# Recognizing RlpA with a nanobody

The site on the bacterial protein RlpA, a probable endolytic peptidoglycan transglycosylase, poses a problem of mixed chemistry. Its loops and strands present aromatic rings beside charged side chains and backbone groups, so a binder must cover nonpolar surface while providing partners for the polar atoms it takes away from water. The binder here is a 123-residue nanobody (VHH). All structures and outcomes are computed, and none comes from an assay.

Target sequence: MRLLKFVCFSSVLGLLYACSPKVSQQGKASYYADKFDGRKTASGEIFRNHKLTAAHKTLPFGTKVKVTNLNNGKTVKVRVNDRGPFVAGRIIDLSKKAAKKIDIDKEGVAKVKITYKK

Starting nanobody: DVQLVESGGGLVQPGGSLRLSCAASGFTFSINVMGWFRQAPGKEREFIGAINRSSGTTFYAVSVKGRFTISRDNSKNTLYLQMNSLRPEDTAVYYCAAIPDDNPYGGGYIWYWGQGTLVTVSS

A model of the two together, with the target as the first chain:
């Protein structure tokens, strides 16, 4: 159970504030093979290797997610446009460009943390 | 040719139950994951849940967890969606989906879709 406090702006009281809580999830990530370039995703959008996009099981399409490679601390922001992965322990699959930006493309499967606003 | 055919849609009262079926045929390759999506008028297609057919592992969207149950009968190539405690917000066209490639070490999916079956939850 989470009680979330929303404080968005210049309150005359100086009250602590938060507009949107961030949620994090840890697990494994992989990335799309080249053969999927040009295929429709579950959202109906065409997948492109060179776009910063990702698959997630349940996050709304369009959700922006910060992905951190836990081995090296590198980050990339991606937009959810597909569903999956459907493998236990894997929480996100990245486009090839996103994977390269955080050095996951040579690891195949890597430990990550994802952070997004609810 | 690949076909996914949904059935079992209809009109049901709030609080009621309905079971949908999806028969898969025409596949010349293994289907590793099957699942359910829905689309209400004016909204984008929403993921409901999926099952890995060999392991039986299931995945559910938060909006339906505890109310909907996915099961399968692999001998009939059939996927089921049991929907309980239905609400007006569950009104949508329900789509069966299948993905043959679930590479455990890589991402990417080719999605196959059924034509949909209408579920209306109304008093």
């Amino acid at each position: 159970m989470r009680l979330l406090k929303f404080v968005c702006f210049s309150s005359v009281l100086g009250l602590l504030y938060a507009c949107s809580p961030k949620v994090s999830q840890q697990g494994k990530a992989s990335y799309y093979a080249d053969k999927f370039d040009g295929r429709k995703t579950a959202s109906g959008e065409i997948f492109r290797n060179h776009k910063l996009t990702a698959a997630h099981k349940t996050l709304p399409f369009g959700t922006k997610v910060k992905v951190t490679n836990l081995n090296n601390g590198k980050t990339v922001k991606v937009r959810v446009n597909d569903r999956g992965p459907f493998v236990a322990g894997r929480i996100i699959d990245l486009s090839k460009k996103a994977a390269k930006k955080i050095d996951i493309d040579k690891e195949g499967v890597a430990k990550v943390k994802i952070t997004y606003k609810k | 040719d690949v076909q996914l055919v949904e059935s079992g849609g209809g009109l049901v009262q709030p609080g009621g139950s309905l079971r949908l079926s999806c028969a898969a045929s025409g596949f010349t390759f293994s289907i590793n994951v099957m699942g359910w999506f829905r689309q209400a008028p004016g909204k984008e297609r929403e993921f409901i849940g999926a099952i890995n057919r060999s392991s039986g592992t299931t995945f559910y969207a938060v909006s339906v967890k505890g109310r909907f149950t996915i099961s399968r009968d692999n001998s009939k190539n059939t996927l089921y969606l049991q929907m309980n405690s239905l609400r007006p917000e569950d009104t949508a066209v329900y789509y069966c989906a299948a993905i043959p490639d679930d590479n455990p070490y890589g991402g990417g999916y080719i999605w196959y879709w059924g034509q949909g079956t209408l579920v209306t939850v109304s008093s």

Numbering runs sequentially along each chain and follows no antibody scheme. In the starting model, nanobody residues from all three CDR loops gather around target F86. The CDR3 backbone hydrogen-bonds to target S30, Y31 and R90, while framework residues F37, F47 and W113 together cover target A42, T58 and R83.

Each round mutates the working design, the best nanobody so far. Mutations are carried forward only when predicted binding improves.

## Round 1: G107W

G107, in CDR3, pairs its backbone with that of target Y31. For the G107W variant, predicted affinity falls relative to the starting design. The model cannot place this variant reliably, so its contacts are unknown. A plausible reading is that backbone pairing brings the chains too close to admit an indole ring.

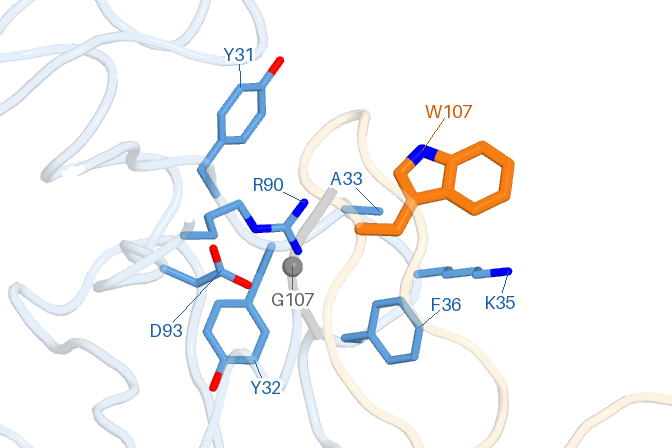
G107W is shown with the old residue in gray, the new one in orange and target residues, including Y31, Y32 and A33, in blue. The close-ups each come from a single predicted structure, whose polar contacts are dashed; a bond that most other predictions lack is treated as absent in the text.

## Round 2: N52I

N52, in CDR2, only grazes target F86. If N52I is tested, it is predicted to come out ahead of the working design, and the mutation is kept.

Isoleucine touches F86 just as lightly, while framework F37 gains contact with target F61. A hydrocarbon may suit the edge of a phenyl ring better than an amide that needs polar partners, though the local contacts do not establish this.

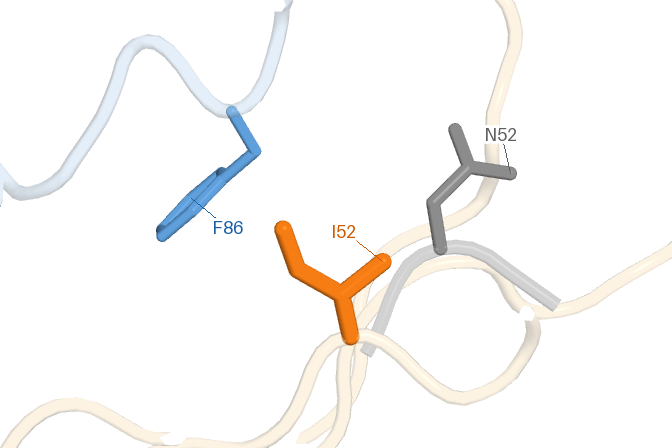
N52I is shown beside target F86.

## Round 3: F59G

F59, in CDR2, lies against target K57. F59G makes predicted binding much weaker, and no dependable arrangement of the complex emerges. Lysine has a long hydrocarbon stem on which a ring can rest. Glycine probably forfeits that surface and may also loosen the nanobody's own backbone.

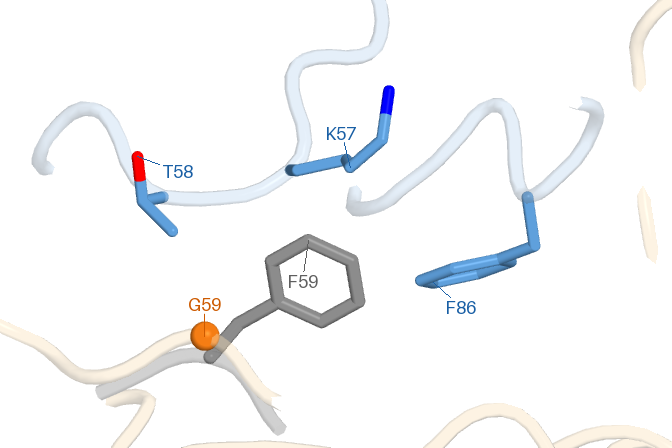
F59G is shown with target K57, T58 and F86.

## Round 4: G106P+G107A+Y109W

In CDR3, the backbones of G106 and G107 bond to target R90 and Y31 respectively, and Y109 covers target G84, P85 and F86. With G106P+G107A+Y109W in place, the target is predicted to be engaged far worse than by the working design.

P106 trades the R90 bond for contact with target A33. A107 pairs with target Y31 and A33 and touches D93, while W109 covers target P85 and F86 and bonds to D93. Nanobody I110 gains target F36, but Y105 loses its bond to target S30. The new contacts apparently fail to compensate for a disturbed loop, although no one mutation can be blamed.

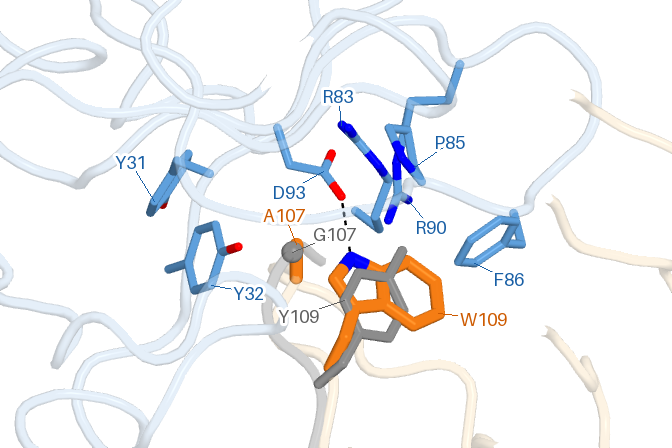
Y109W and G107A are shown among target residues including Y31, P85, F86 and D93.

## Round 5: G108W

G108, in CDR3, makes only glancing contact with target Y32, F36 and D93. The affinity prediction for G108W is a large decline from the working design.

The indole settles against target F36, and nanobody A50 and F59 gain contact with target F86. However, G106 and G107 lose their bonds to target R90 and Y31, with Y105 taking up a bond to R90. The ring seems to find room by pushing the neighboring backbone out of register.

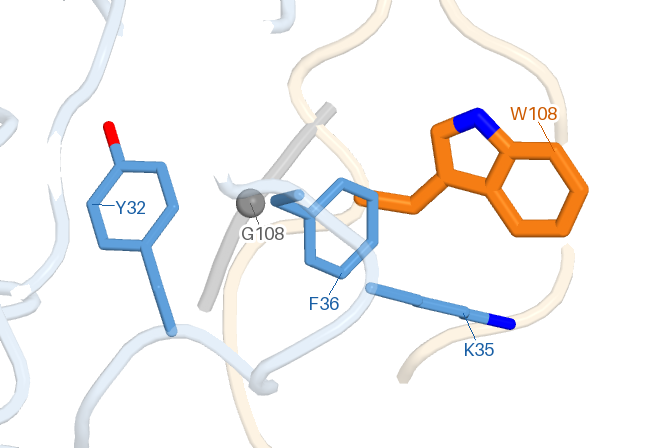
G108W is shown with target Y32, K35 and F36.

## Round 6: I99V

I99, near the start of CDR3, rests against target F86. Following I99V, the modelled complex is more stable, and valine joins the working design.

V99 has no persistent target contact, but nanobody I52 now sits firmly against F86. Removing one carbon may let the residues around that ring fit together more comfortably.

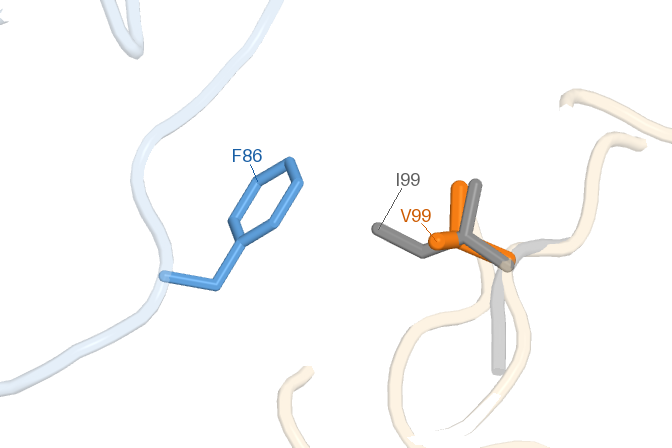
I99V is shown beside target F86.

## Round 7: N32Y

N32, in CDR1, has no lasting contact with the target. For the N32Y variant, predicted affinity falls relative to the working design. Tyrosine finds no steady partner on the target either, so the contacts leave the decline unexplained.

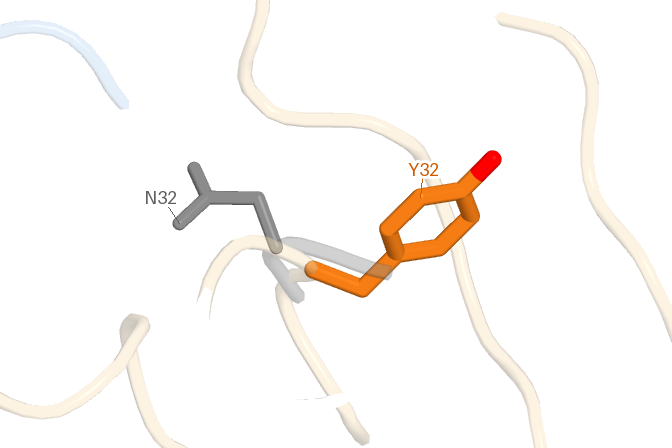
N32Y is shown with no target residue near enough to draw.

## Round 8: V33Y+D102E+I110V

V33, in CDR1, touches target F86. In CDR3, D102 has no regular target partner and I110 lies against target R39. If tested, V33Y+D102E+I110V is expected to come out behind the working design.

Y33 retains the F86 contact, E102 brushes target F36, and V110 only skims target F36 and R39. Shorter reach at position 110 or crowding at position 33 could be responsible, but the effects cannot be separated.

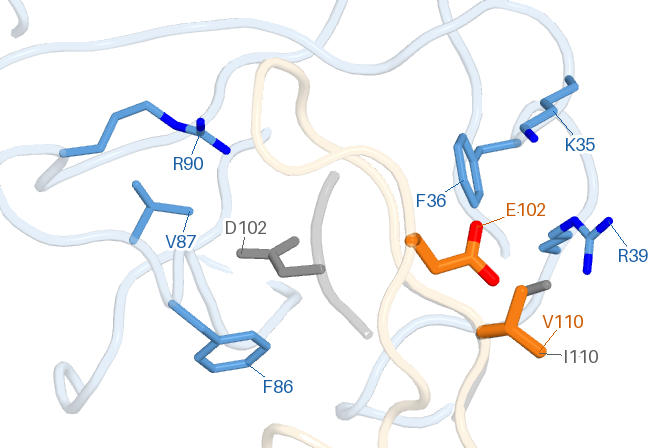
I110V and D102E are shown with target residues including F36 and R39.

## Round 9: G106P

The backbone of G106 hydrogen-bonds to target R90, and here proline replaces it with no accompanying mutation. G106P makes predicted binding weaker.

P106 again meets target A33 in place of R90, and the bond from nanobody Y105 to target S30 again disappears. Nanobody I52 loosens from target F86, while Y109 shifts from target G84 to P85 and bonds to the F86 backbone. Proline restricts backbone angles and lacks an amide hydrogen, and either feature could upset this loop.

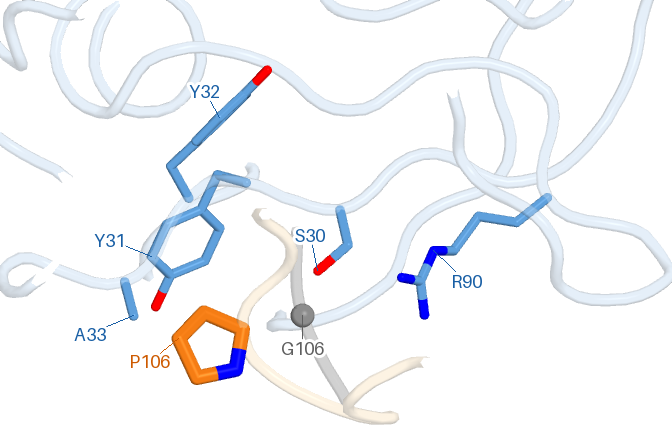
G106P is shown with target S30, Y31, Y32, A33 and R90.

## Round 10: P104W

P104, in CDR3, also offers its backbone to target R90. With P104W in place, modelled engagement of the target is poorer than with the working design.

W104 holds no steady target contact. Nanobody I52 and Y109 rearrange as in the previous round, and Y109 also loses its bond to target D93. At this position, the rigidity of proline probably helps aim a carbonyl at the arginine.

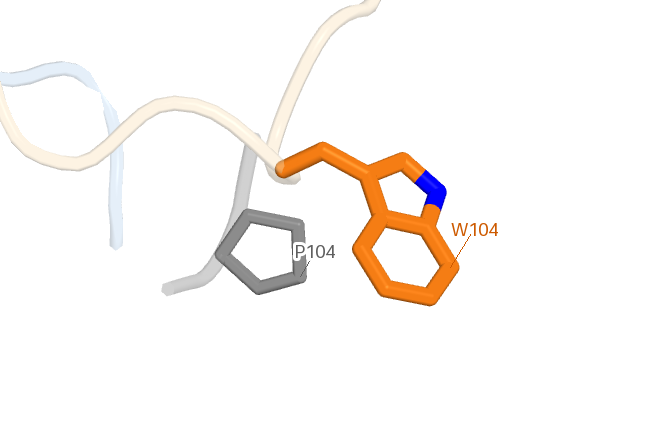
P104W is shown with the old binder overlaid on the new pose and no target residue near enough to draw.

## Round 11: G106L+G108R+W111F

In CDR3, G106 bonds to target R90 and G108 lightly touches target Y32 and F36. W111 nestles among target T41, A42, R83 and F86 and hydrogen-bonds to D82. The affinity prediction for G106L+G108R+W111F is a steep decline from the working design.

The variant has no trustworthy bound structure. Phenylalanine cannot donate the indole's hydrogen bond, and the other mutations add bulk to a close-fitting loop. Any of these changes may contribute.

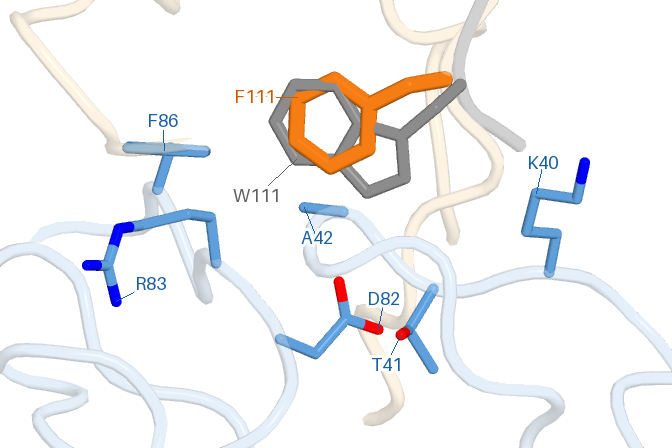
W111F is shown with target K40, T41, A42, D82, R83 and F86.

## Round 12: F29S

F29, in CDR1, makes no sustained contact with the target. Following F29S, the complex is predicted to be about equally stable, and the working design keeps phenylalanine. Serine also stays out of the interface, which likely explains the tolerance. The result says little about the stability of the nanobody's own fold.

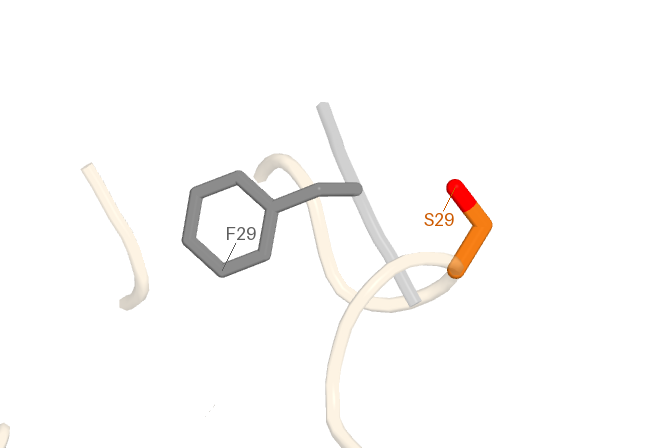
F29S is shown with the old binder overlaid on the new pose and no target residue within drawing range.

## Round 13: I52M+G107Y+W111E

Nanobody I52 contacts target F86, G107 pairs with target Y31, and W111 bonds to target D82 amid T41, A42, R83 and F86. For the I52M+G107Y+W111E variant, predicted affinity falls sharply.

The model settles on no convincing pose. A ring at position 107 recalls round 1, and glutamate at 111 would replace a broad aromatic surface with a negative charge near target D82. Both are plausible liabilities, but none of the three mutations is isolated.

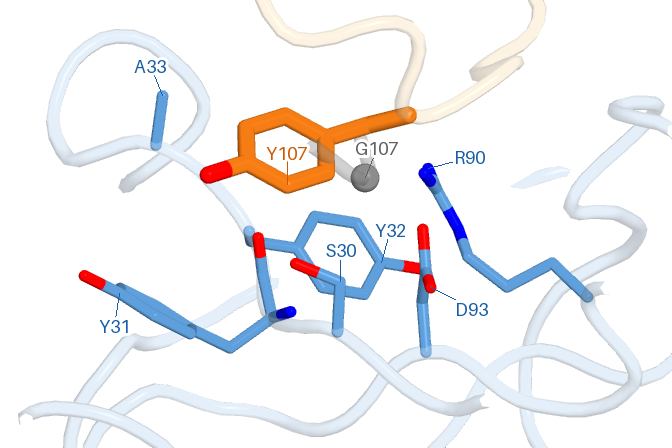
G107Y is shown with target residues including Y31, A33, R90 and D93.

## Round 14: F59Q

In the current working design, F59 of CDR2 leans on target K57 and T58. If tested, F59Q is expected to come out far behind that design.

As with glycine, the binding geometry is left uncertain. Glutamine retains considerable length but is polar and flexible, so the two results together suggest that the flat, nonpolar face of phenylalanine is what matters.

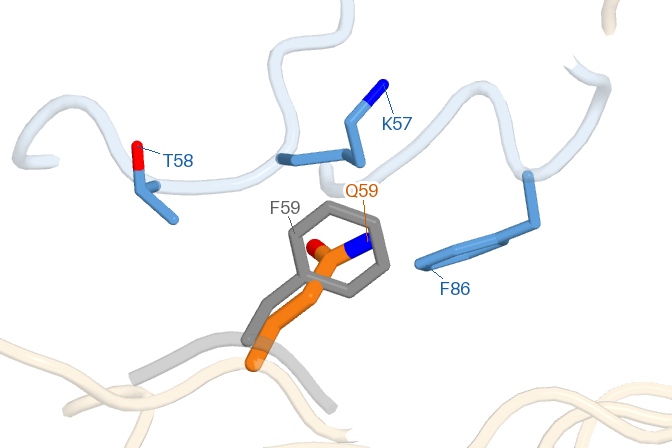
F59Q is shown with target K57, T58 and F86.

## Round 15: N32Y+P100L+G106E

N32 in CDR1 and P100 in CDR3 lack steady target contacts, while G106 bonds through its backbone to target R90. N32Y+P100L+G106E makes predicted binding stronger, and all three mutations are carried forward.

Y32 and L100 remain without target partners, and E106 preserves the backbone bond. Nanobody V99 and D101 now lie against target F86, with D101 also bonding to its backbone, while Y109 gives up its contact with that residue. Replacing proline may free CDR3 to rearrange, but the credit belongs to the combination. N32Y alone is unfavorable in round 7, so here it is either outweighed or behaves differently.

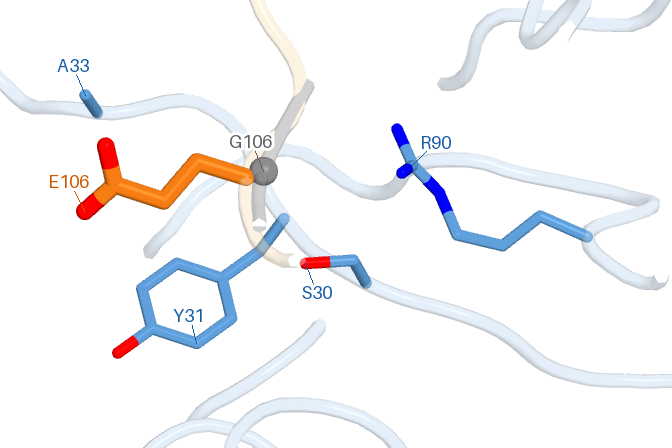
G106E is shown with target S30, Y31, A33 and R90.

## Round 16: Y105G

Y105, in CDR3, uses its backbone to bond to target S30. With Y105G in place, the target is predicted to be engaged less well than by the working design.

The bond survives, and nanobody E106 even gains contact with target A33, so lost contacts do not explain the result. Glycine may make the free loop more flexible and therefore costlier to order on binding.

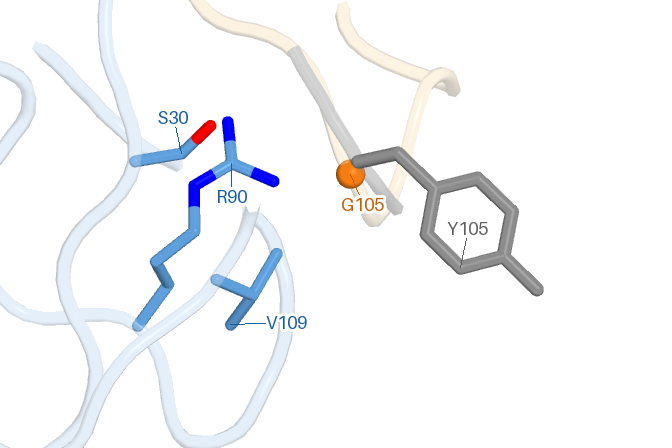
Y105G is shown with target S30, R90 and V109.

## Round 17: G107Q

Nanobody G107 now pairs with the backbones of both target Y31 and A33. The affinity prediction for G107Q is a large decline from the working design.

Q107 keeps the A33 bond and touches target S30, but loses Y31. Nanobody N103 and P104 release target R90, and Y105 releases S30. A new salt bridge from nanobody E106 to target K35 does not make up the difference. A side chain at 107 appears to pry the loop from its backbone partners.

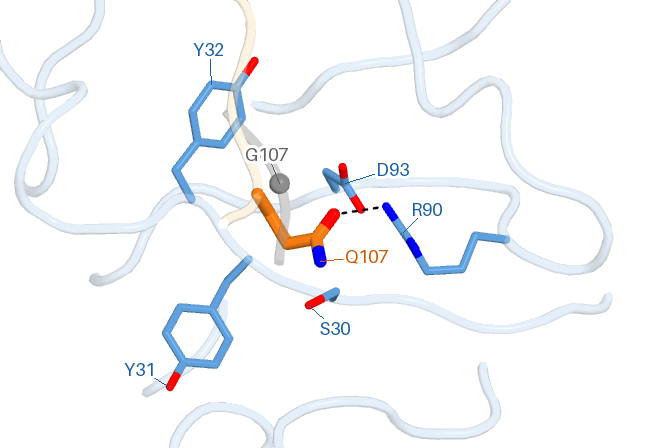
G107Q is shown with target S30, Y31, Y32, R90 and D93.

## The resulting design

The best design overall comes from round 15 and carries N32Y+N52I+I99V+P100L+G106E. Its predicted binding is far better than that of the start, and its interface is modelled with confidence.

Final nanobody: DVQLVESGGGLVQPGGSLRLSCAASGFTFSIYVMGWFRQAPGKEREFIGAIIRSSGTTFYAVSVKGRFTISRDNSKNTLYLQMNSLRPEDTAVYYCAAVLDDNPYEGGYIWYWGQGTLVTVSS

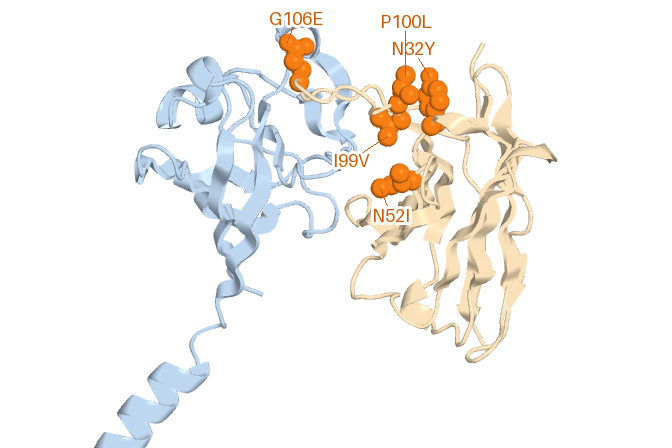
The whole final complex is shown with the target in pale blue, the binder in pale orange and the side chains that differ from the start as orange spheres.

## What RlpA asks of a binder

The predictions favor a nonpolar collar around target F86, built from modest aliphatic side chains at nanobody V33, I52 and V99, with D101 bonding to the target backbone. Fit seems to count for more than size.

They also favor keeping the nanobody's aromatic contacts. The clearest case is F59 against target K57, where both glycine and glutamine cost heavily. W111 combines broad packing with a bond to target D82, and Y109 does likewise with target D93, although both are replaced only in combinations. I110 supplies aliphatic contact with target F36 and R39. Framework F37, F47 and W113 cover target A42, T58, F61 and R83, but are never varied.

Finally, the predictions favor a CDR3 whose residues 103 to 107 present their backbone to target S30, Y31, A33 and R90. That means keeping proline at 104, tyrosine over glycine at 105, and glycine at 107 and 108. Position 106 accommodates glutamate in the final combination but fares poorly with proline. The changes to avoid are added bulk at 107 or 108, loss of the ring at 59, and new side-chain contacts gained at the expense of these backbone hydrogen bonds.